Student: A methionine ringed by acidic side chains marks this site on a DUF600 family protein from Jiangellaceae.

The target sequence is: MSIPDPSKLNAVGQAMVAAAPDGWRFLKLEVMAAGEMTDTGLEIETQDGSIDTDAVLELDGLDAVEELRADMYEPGKGTWYLATITIDENGEIKADFDYENAPFGGIHDQTPSSGNADPELLLEDHKKFPRDPELLPEWHPARQATQP

The starting minibinder, 73 residues long, is: MDDEKFERLMKYIEKNFYYMVKNKKDPEFFRRAFRNLRQYFQLIRKLDISEERRRFARRLARRVIKVYEKYRP

The predicted pose of the binder on its target:
């Protein structure tokens, strides 16, 4: 697991704040990424306790998220598939990066229906951000492609 | 003009639309991809771009909506 570059994490944080109205007290960005697809969900809690889940990052924020993910790539270890980035009312940024769970409908509950990200998307990601075979999650299609 | 931003947004749109169609039988993925596409088209509306590019984007948005409504769960 890589340690994020503070400047790149801060750029994501700045984009989250820029998307929020005055009076926010807690921001949460959930990211799913593989290959050239990135999904972001921004949740805004205001001081009155209301929650807005329809907020949209601007293009610079989307770019900042992708730059953070690429920067955290380490040869052999890959990069994360999921991230949760939060900002409290004091401006403290916290980030959690998930290297194990599947993005885009991967199985993460006990009653999966389709539960599978597109193998083409995951293989595209693996070409861009390779992992050693022993570090690939059990669900990853590259485990079959890399088996002797 | 915002030509570079338009080109970057078009790349996001092309990838999301490709995978939305390819995965139309996965309802969660399909809805997520469509939600992303809606957001990207909203961002295009804010750009200072030529009328030619606006017409192209509107035509593409209509096609995306048509596909979404055909296969929505």
């Amino acid at each position: 697991m890589s340690i994020p570059d503070p400047s790149k994490l801060n750029a994501v944080g700045q984009a989250m704040v820029a998307a929020a109205p005055d009076g926010w007290r807690f921001l949460k960005l959930e990211v799913m990424a593989a290959g050239e697809m990135t999904d972001t969900g921004l949740e805004i809690e205001t001081q009155d306790g209301s929650i807005d889940t329809d907020a949209v990052l601007e293009l610079d924020g989307l770019d900042a998220v992708e730059e953070l993910r690429a920067d955290m790539y380490e040869p052999g270890k890959g990069t994360w598939y999921l991230a949760t980035i939060t900002i409290d009312e004091n401006g403290e940024i916290k980030a959690d990066f998930d290297y194990e769970n599947a993005p885009f409908g991967g199985i993460h509950d006990q009653t999966p229906s389709s539960g599978n990200a597109d193998p083409e998307l995951l293989l595209e990601d693996h070409k861009k951000f390779p992992r050693d075979p022993e570090l690939l999650p059990e669900w990853h299609p590259a485990r079959q492609a890399t088996q002797p | 003009m915002d030509d570079e931003k338009f080109e970057r947004l078009m790349k996001y749109i092309e990838k999301n639309f490709y995978y939305m169609v390819k995965n139309k039988k996965d309802p969660e993925f399909f809805r997520r991809a469509f939600r992303n596409l809606r957001q990207y088209f909203q961002l295009i509306r804010k750009l200072d771009i030529s009328e030619e590019r606006r017409r192209f984007a509107r035509r593409l948005a209509r096609r995306v909506i048509k596909v979404y409504e055909k296969y929505r769960p």

How should I read its mutants?

Tutor: The structures and every shift in binding are computed, not measured. Each mutant is built on the best binder so far, the working design, and compared with it.

Student: What does Y19W/F29A do?

Tutor: It ranks far lower. Binder Y19, on helix 1, and F29, on helix 2, both lean on target M37, and F29 also meets target F104. Alanine may leave a hollow there, but the mutant cannot be placed reliably, so neither change can be singled out.

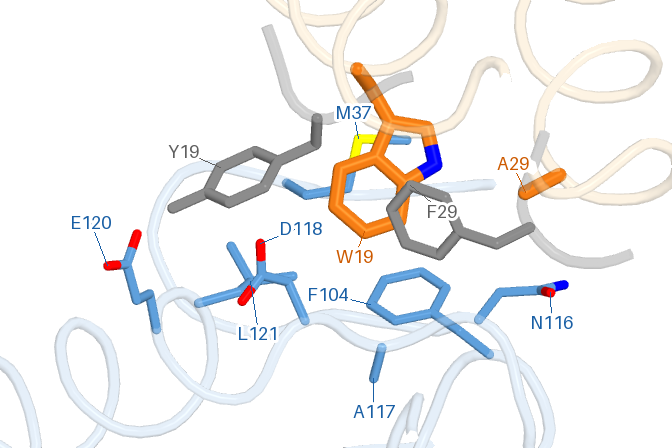
Y19W/F29A near target M37, F104 and L121, with old side chains gray, new ones orange and target residues blue. In every panel, a dashed line is a polar contact in that particular model; a bond that most other predictions lack is treated as absent in the text.

Student: And R32I/Q39K, on helix 2?

Tutor: Predicted affinity increases, and this becomes the working design. Binder I32 gives up arginine's salt bridge to target D39 but reaches target F104, while binder K39 supplies a new bridge to that aspartate and a hydrogen bond to the target's T40 backbone. The pair plausibly adds nonpolar contact while keeping the acid partnered.

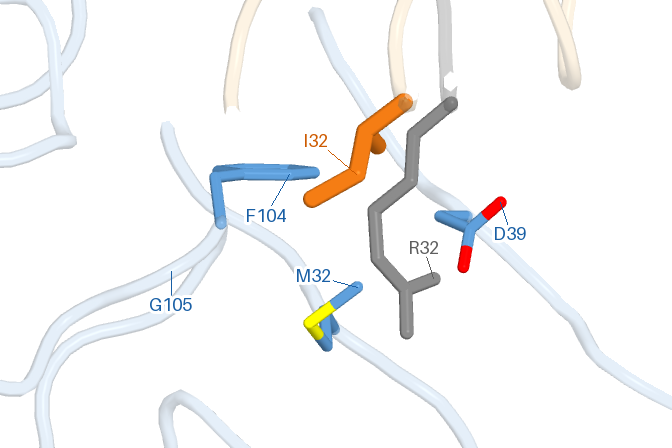
R32I beside target M32, D39 and F104.

Student: How about Y19W/N36R?

Tutor: The modelled interaction gets much weaker. Binder W19 spreads onto target E36 but loses tyrosine's hydrogen bond to E124, and binder R36 pairs with target D39. Binder Y18 and F29 lose contact with target E120 and A117 respectively, so the bulkier pair may unsettle its neighbours.

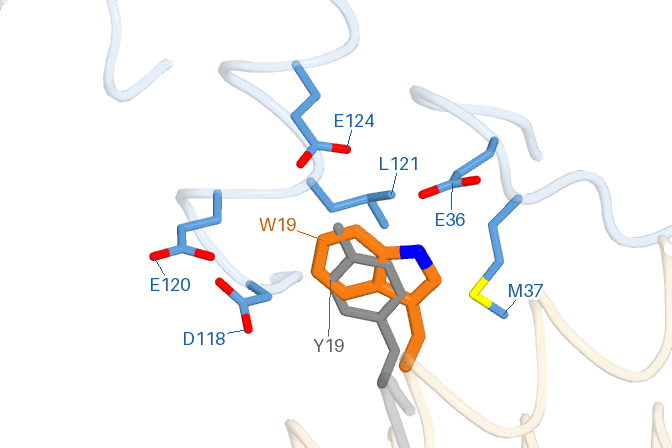
Y19W among target E36, M37 and E124.

Student: What happens with K15Q?

Tutor: The rank is about unchanged, and lysine stays. On helix 1, glutamine replaces the salt bridge to target E36 with a hydrogen bond, apparently a fair exchange.

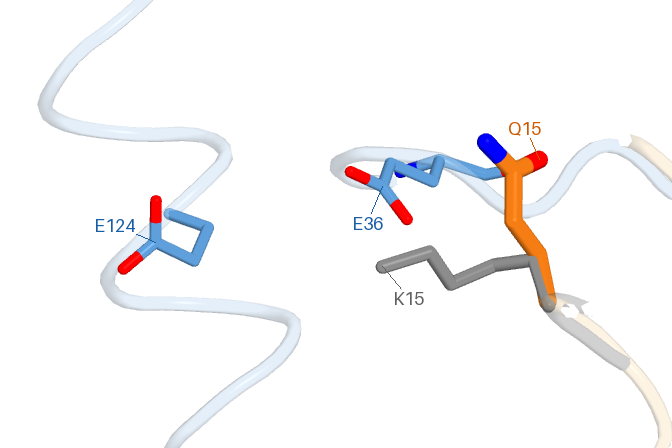
K15Q with target E36 and E124.

Student: And F29I/K39R?

Tutor: It is expected to reduce affinity. Binder I29 still touches target F104 and A117 but no longer reaches M37 or L121, and binder R39 loses the bridge to target D39. Either loss could matter.

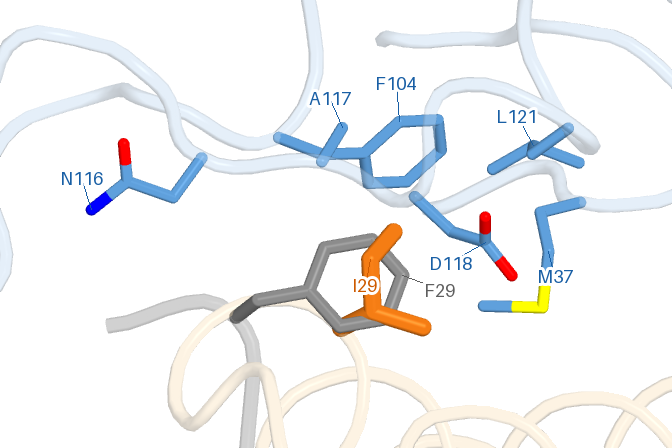
F29I amid target M37, F104, A117 and L121.

Student: What of L9V, on helix 1?

Tutor: It ranks lower. Valine still meets target L59, but binder Y12 loses contact with target L62. The longer leucine probably fills this nonpolar patch better.

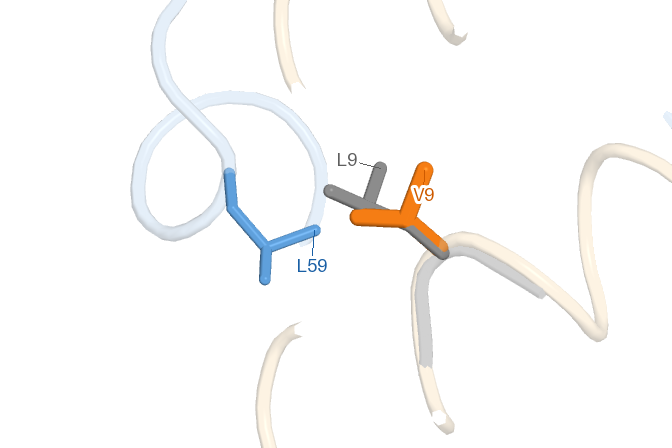
L9V next to target L59.

Student: How does Y12F/K22I fare?

Tutor: Predicted affinity decreases sharply. Without its hydroxyl, binder residue 12 cannot hydrogen-bond to target E66, and it also leaves L62. Further along helix 1, I22 forfeits salt bridges to target D118 and E120. Both changes deprive acids of partners, though their shares are unknown.

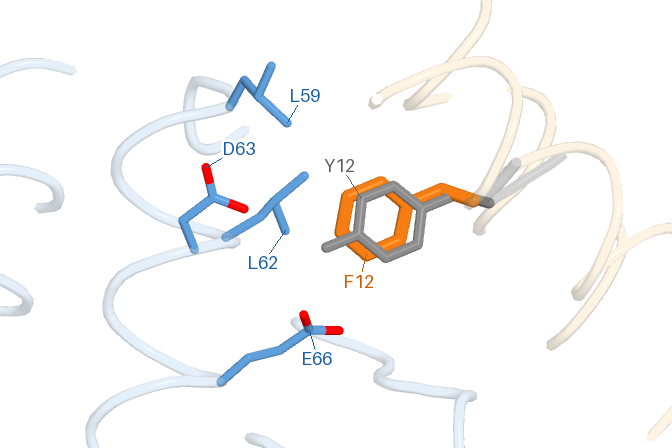
Y12F facing target L59, L62 and E66.

Student: And R35N?

Tutor: Predicted binding holds steady, and the change is not kept. Asparagine makes no lasting target contact from helix 2, which suggests that arginine's bridge to target D39 is dispensable here.

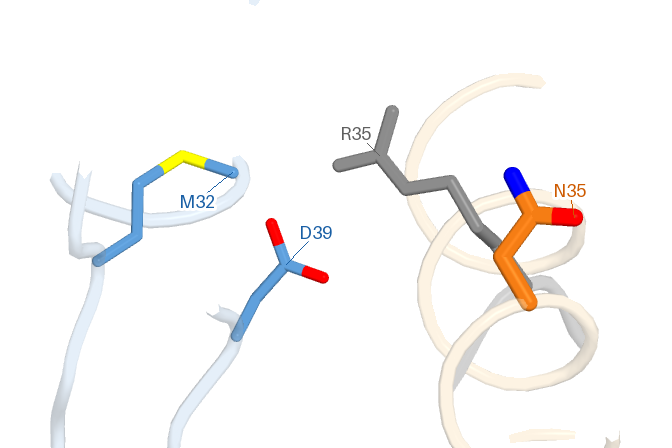
R35N near target M32 and D39.

Student: What about K5R/F29Y?

Tutor: It is predicted to diminish binding greatly. Binder R5, early in helix 1, gains a bridge to target D60, but binder Y29 trades target L121 for D118, and binder K39 loses its salt bridge. A hydroxyl may fit poorly in the ring's nonpolar niche, though this pair cannot establish that.

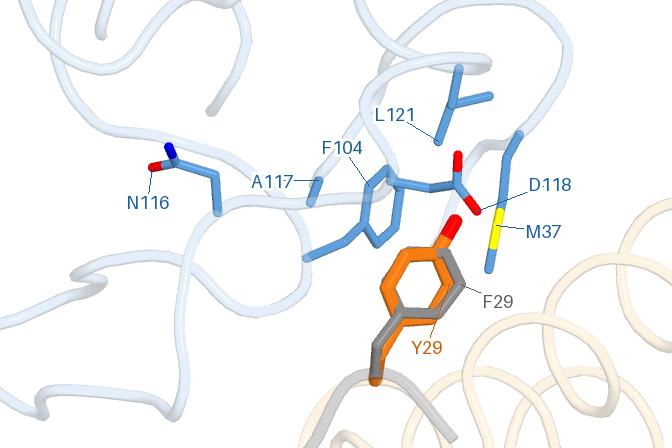
F29Y among target M37, F104, D118 and L121.

Student: And N16L?

Tutor: The modelled interaction gets weaker. Leucine touches target M37 from helix 1, as asparagine does, but binder Y19 loses its own contact with that methionine. The replacement may disturb the local fit.

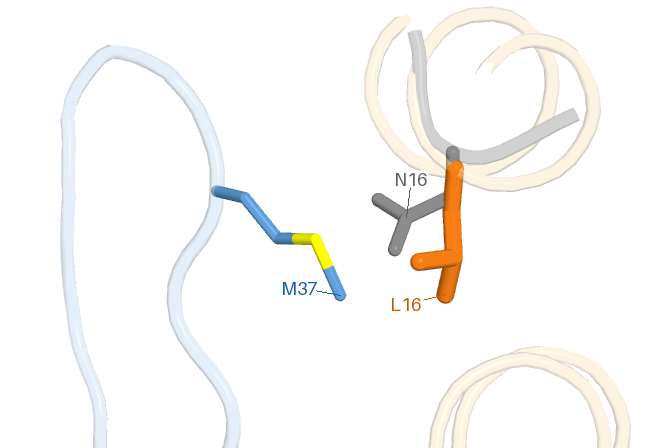
N16L against target M37.

Student: What does Q42L do?

Tutor: It ranks about level, so glutamine stays. Either side chain only grazes target V56 from helix 2, leaving leucine little to bury.

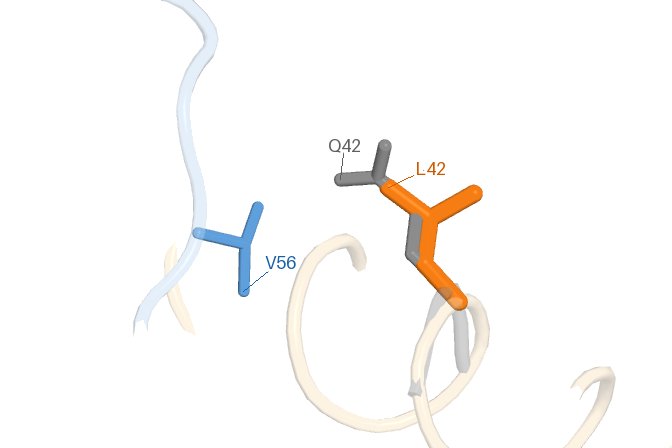
Q42L near target V56.

Student: And N23E/Q42P?

Tutor: It ranks far lower, with no trustworthy bound arrangement to inspect. Binder N23 hydrogen-bonds to target D118, which glutamate could repel, and proline could distort helix 2. Both explanations are inferences.

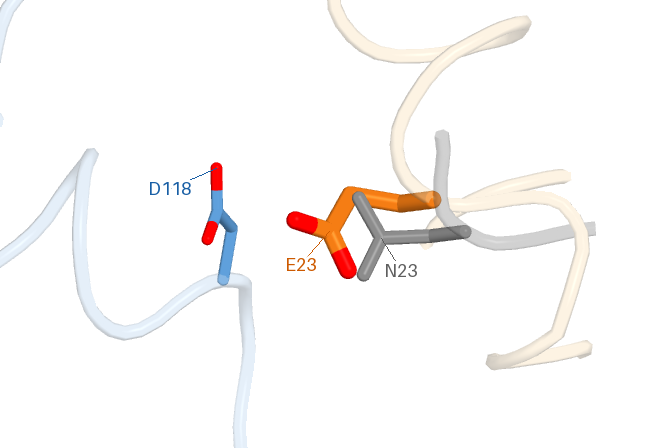
N23E beside target D118.

Student: How about K15R?

Tutor: It is predicted to boost binding and joins the working design. Arginine keeps the bridge to target E36 and adds one to E66, its broad charged group apparently spanning the two acids. That seems to outweigh the loss of binder Y12's hydrogen bond to target E66 and of binder K39's salt bridge.

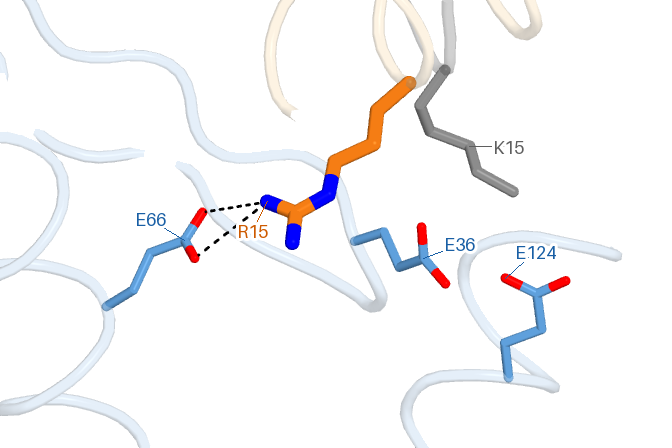
K15R with target E36, E66 and E124.

Student: What happens with R15L/N23Y?

Tutor: Predicted affinity decreases steeply. Binder L15 touches target E36 and M37 but cannot form either salt bridge, while binder Y23 retains the hydrogen bond to target D118. The missing charge is a plausible cause, though tyrosine's bulk may contribute.

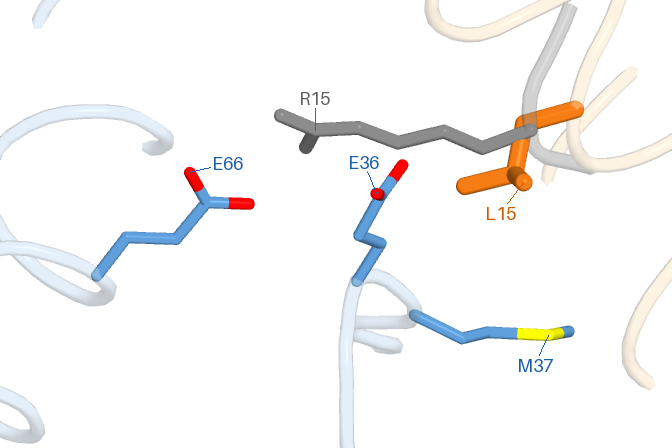
R15L near target E36, M37 and E66.

Student: And N16D/Y19W?

Tutor: It ranks lower. Binder W19 gains contact with target E120 and E124, while binder D16 still rests against target M37, now bringing a negative charge toward an acidic surface.

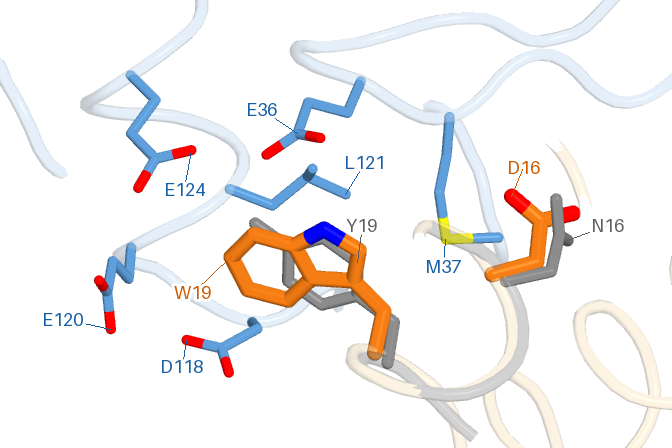
N16D/Y19W among target M37, E120 and E124.

Student: What about Y19W alone?

Tutor: It is expected to enhance affinity, and it is carried forward. The larger ring keeps target M37, D118 and L121 and also covers E120 and E124, although binder Y18 loses its hydrogen bond to target E120. This identifies N16D as the liability in the previous mutant. The earlier tryptophan mutants may also suffer from their partner changes, but their backgrounds differ.

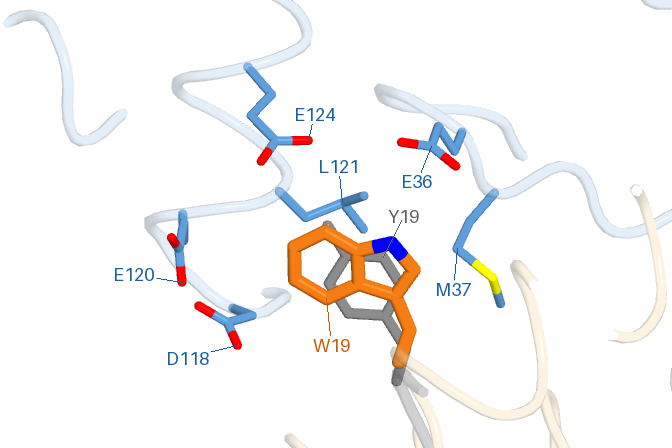
Y19W against target M37, D118, E120, L121 and E124.

Student: How does K22I/N36D fare?

Tutor: The modelled interaction gets weaker. Binder I22 again lacks the bridges to target D118 and E120. Binder D36 loses a hydrogen bond to the target's T38 backbone and sits beside target D39, a like charge. Lost attraction and added repulsion could both contribute.

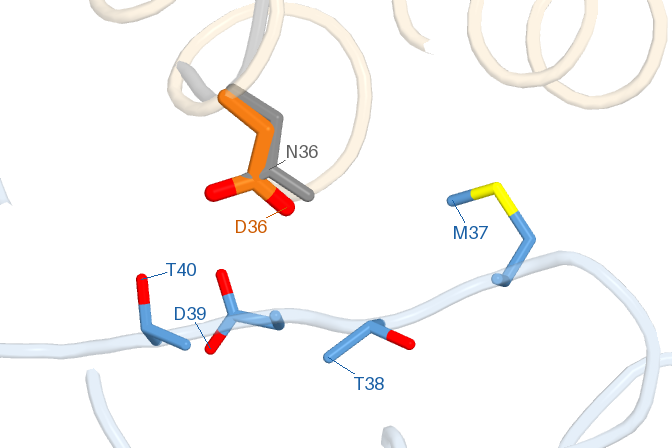
N36D beside target T38 and D39.

Student: And N36Q?

Tutor: Predicted affinity is essentially unchanged, so asparagine stays. Glutamine shifts the hydrogen bonding from target T38 to T40, while binder K46 loses its bridge to target E58. The gains and losses seem to cancel.

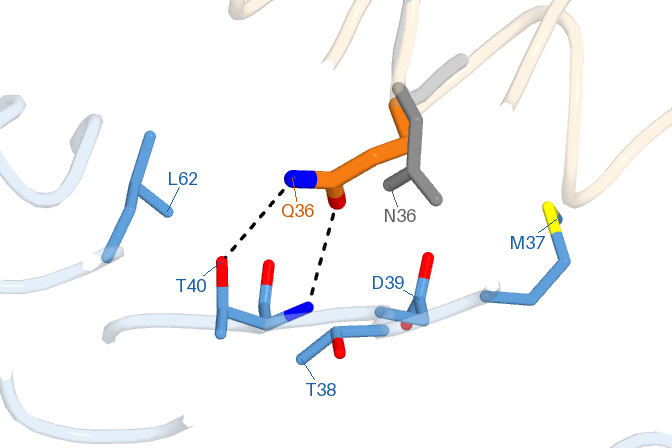
N36Q along target T38, D39 and T40.

Student: What of E28V/D48N?

Tutor: It ranks about the same and is not kept. Binder V28 removes a negative charge near target D109 but only brushes the loop around target F104. Binder residue 48, in a loop, makes no persistent contact either way.

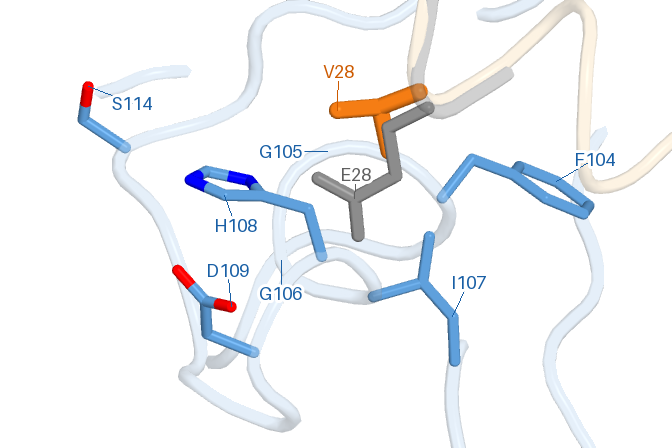
E28V near target F104, I107 and D109.

Student: Which design comes out best overall?

Tutor: The one carrying K15R/Y19W/R32I/Q39K. It ranks far higher than the start, and its interface is predicted with confidence.

Its sequence is: MDDEKFERLMKYIERNFYWMVKNKKDPEFFRIAFRNLRKYFQLIRKLDISEERRRFARRLARRVIKVYEKYRP

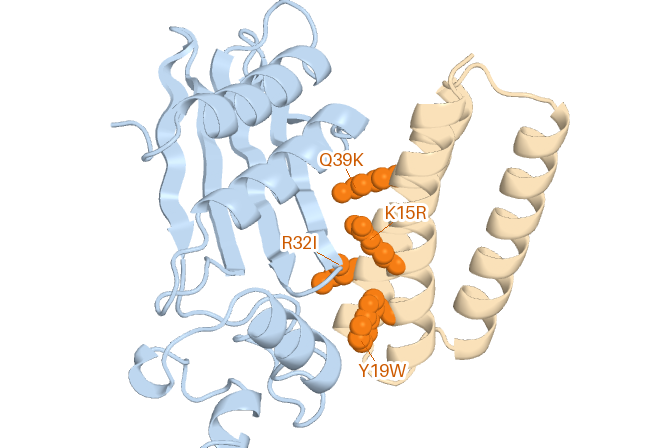
The whole final complex, with the target pale blue, the binder pale orange and side chains that differ from the start as orange spheres.

Student: So what does this target want from a binder?

Tutor: The predictions favor aromatic cover around target M37 and L121, from tryptophan at binder position 19 and phenylalanine at 29, with asparagine preferred at 16. Binder L9 and Y12 cover the patch at target L59 and L62. For the surrounding acids, they favor positive or hydrogen-bonding partners: binder R15 between target E36 and E66, and probably binder K22 and N23 at target D118. Binder I32 and K39 are favored as a pair, while binder positions 28, 35, 42 and 48 tolerate some change.

They argue against shortening binder L9 or putting leucine or aspartate at 16. With less certainty, because those changes come in pairs, they also disfavor acids at binder positions 23 and 36, nonpolar residues at 15 and 22, replacing F29, and proline within helix 2.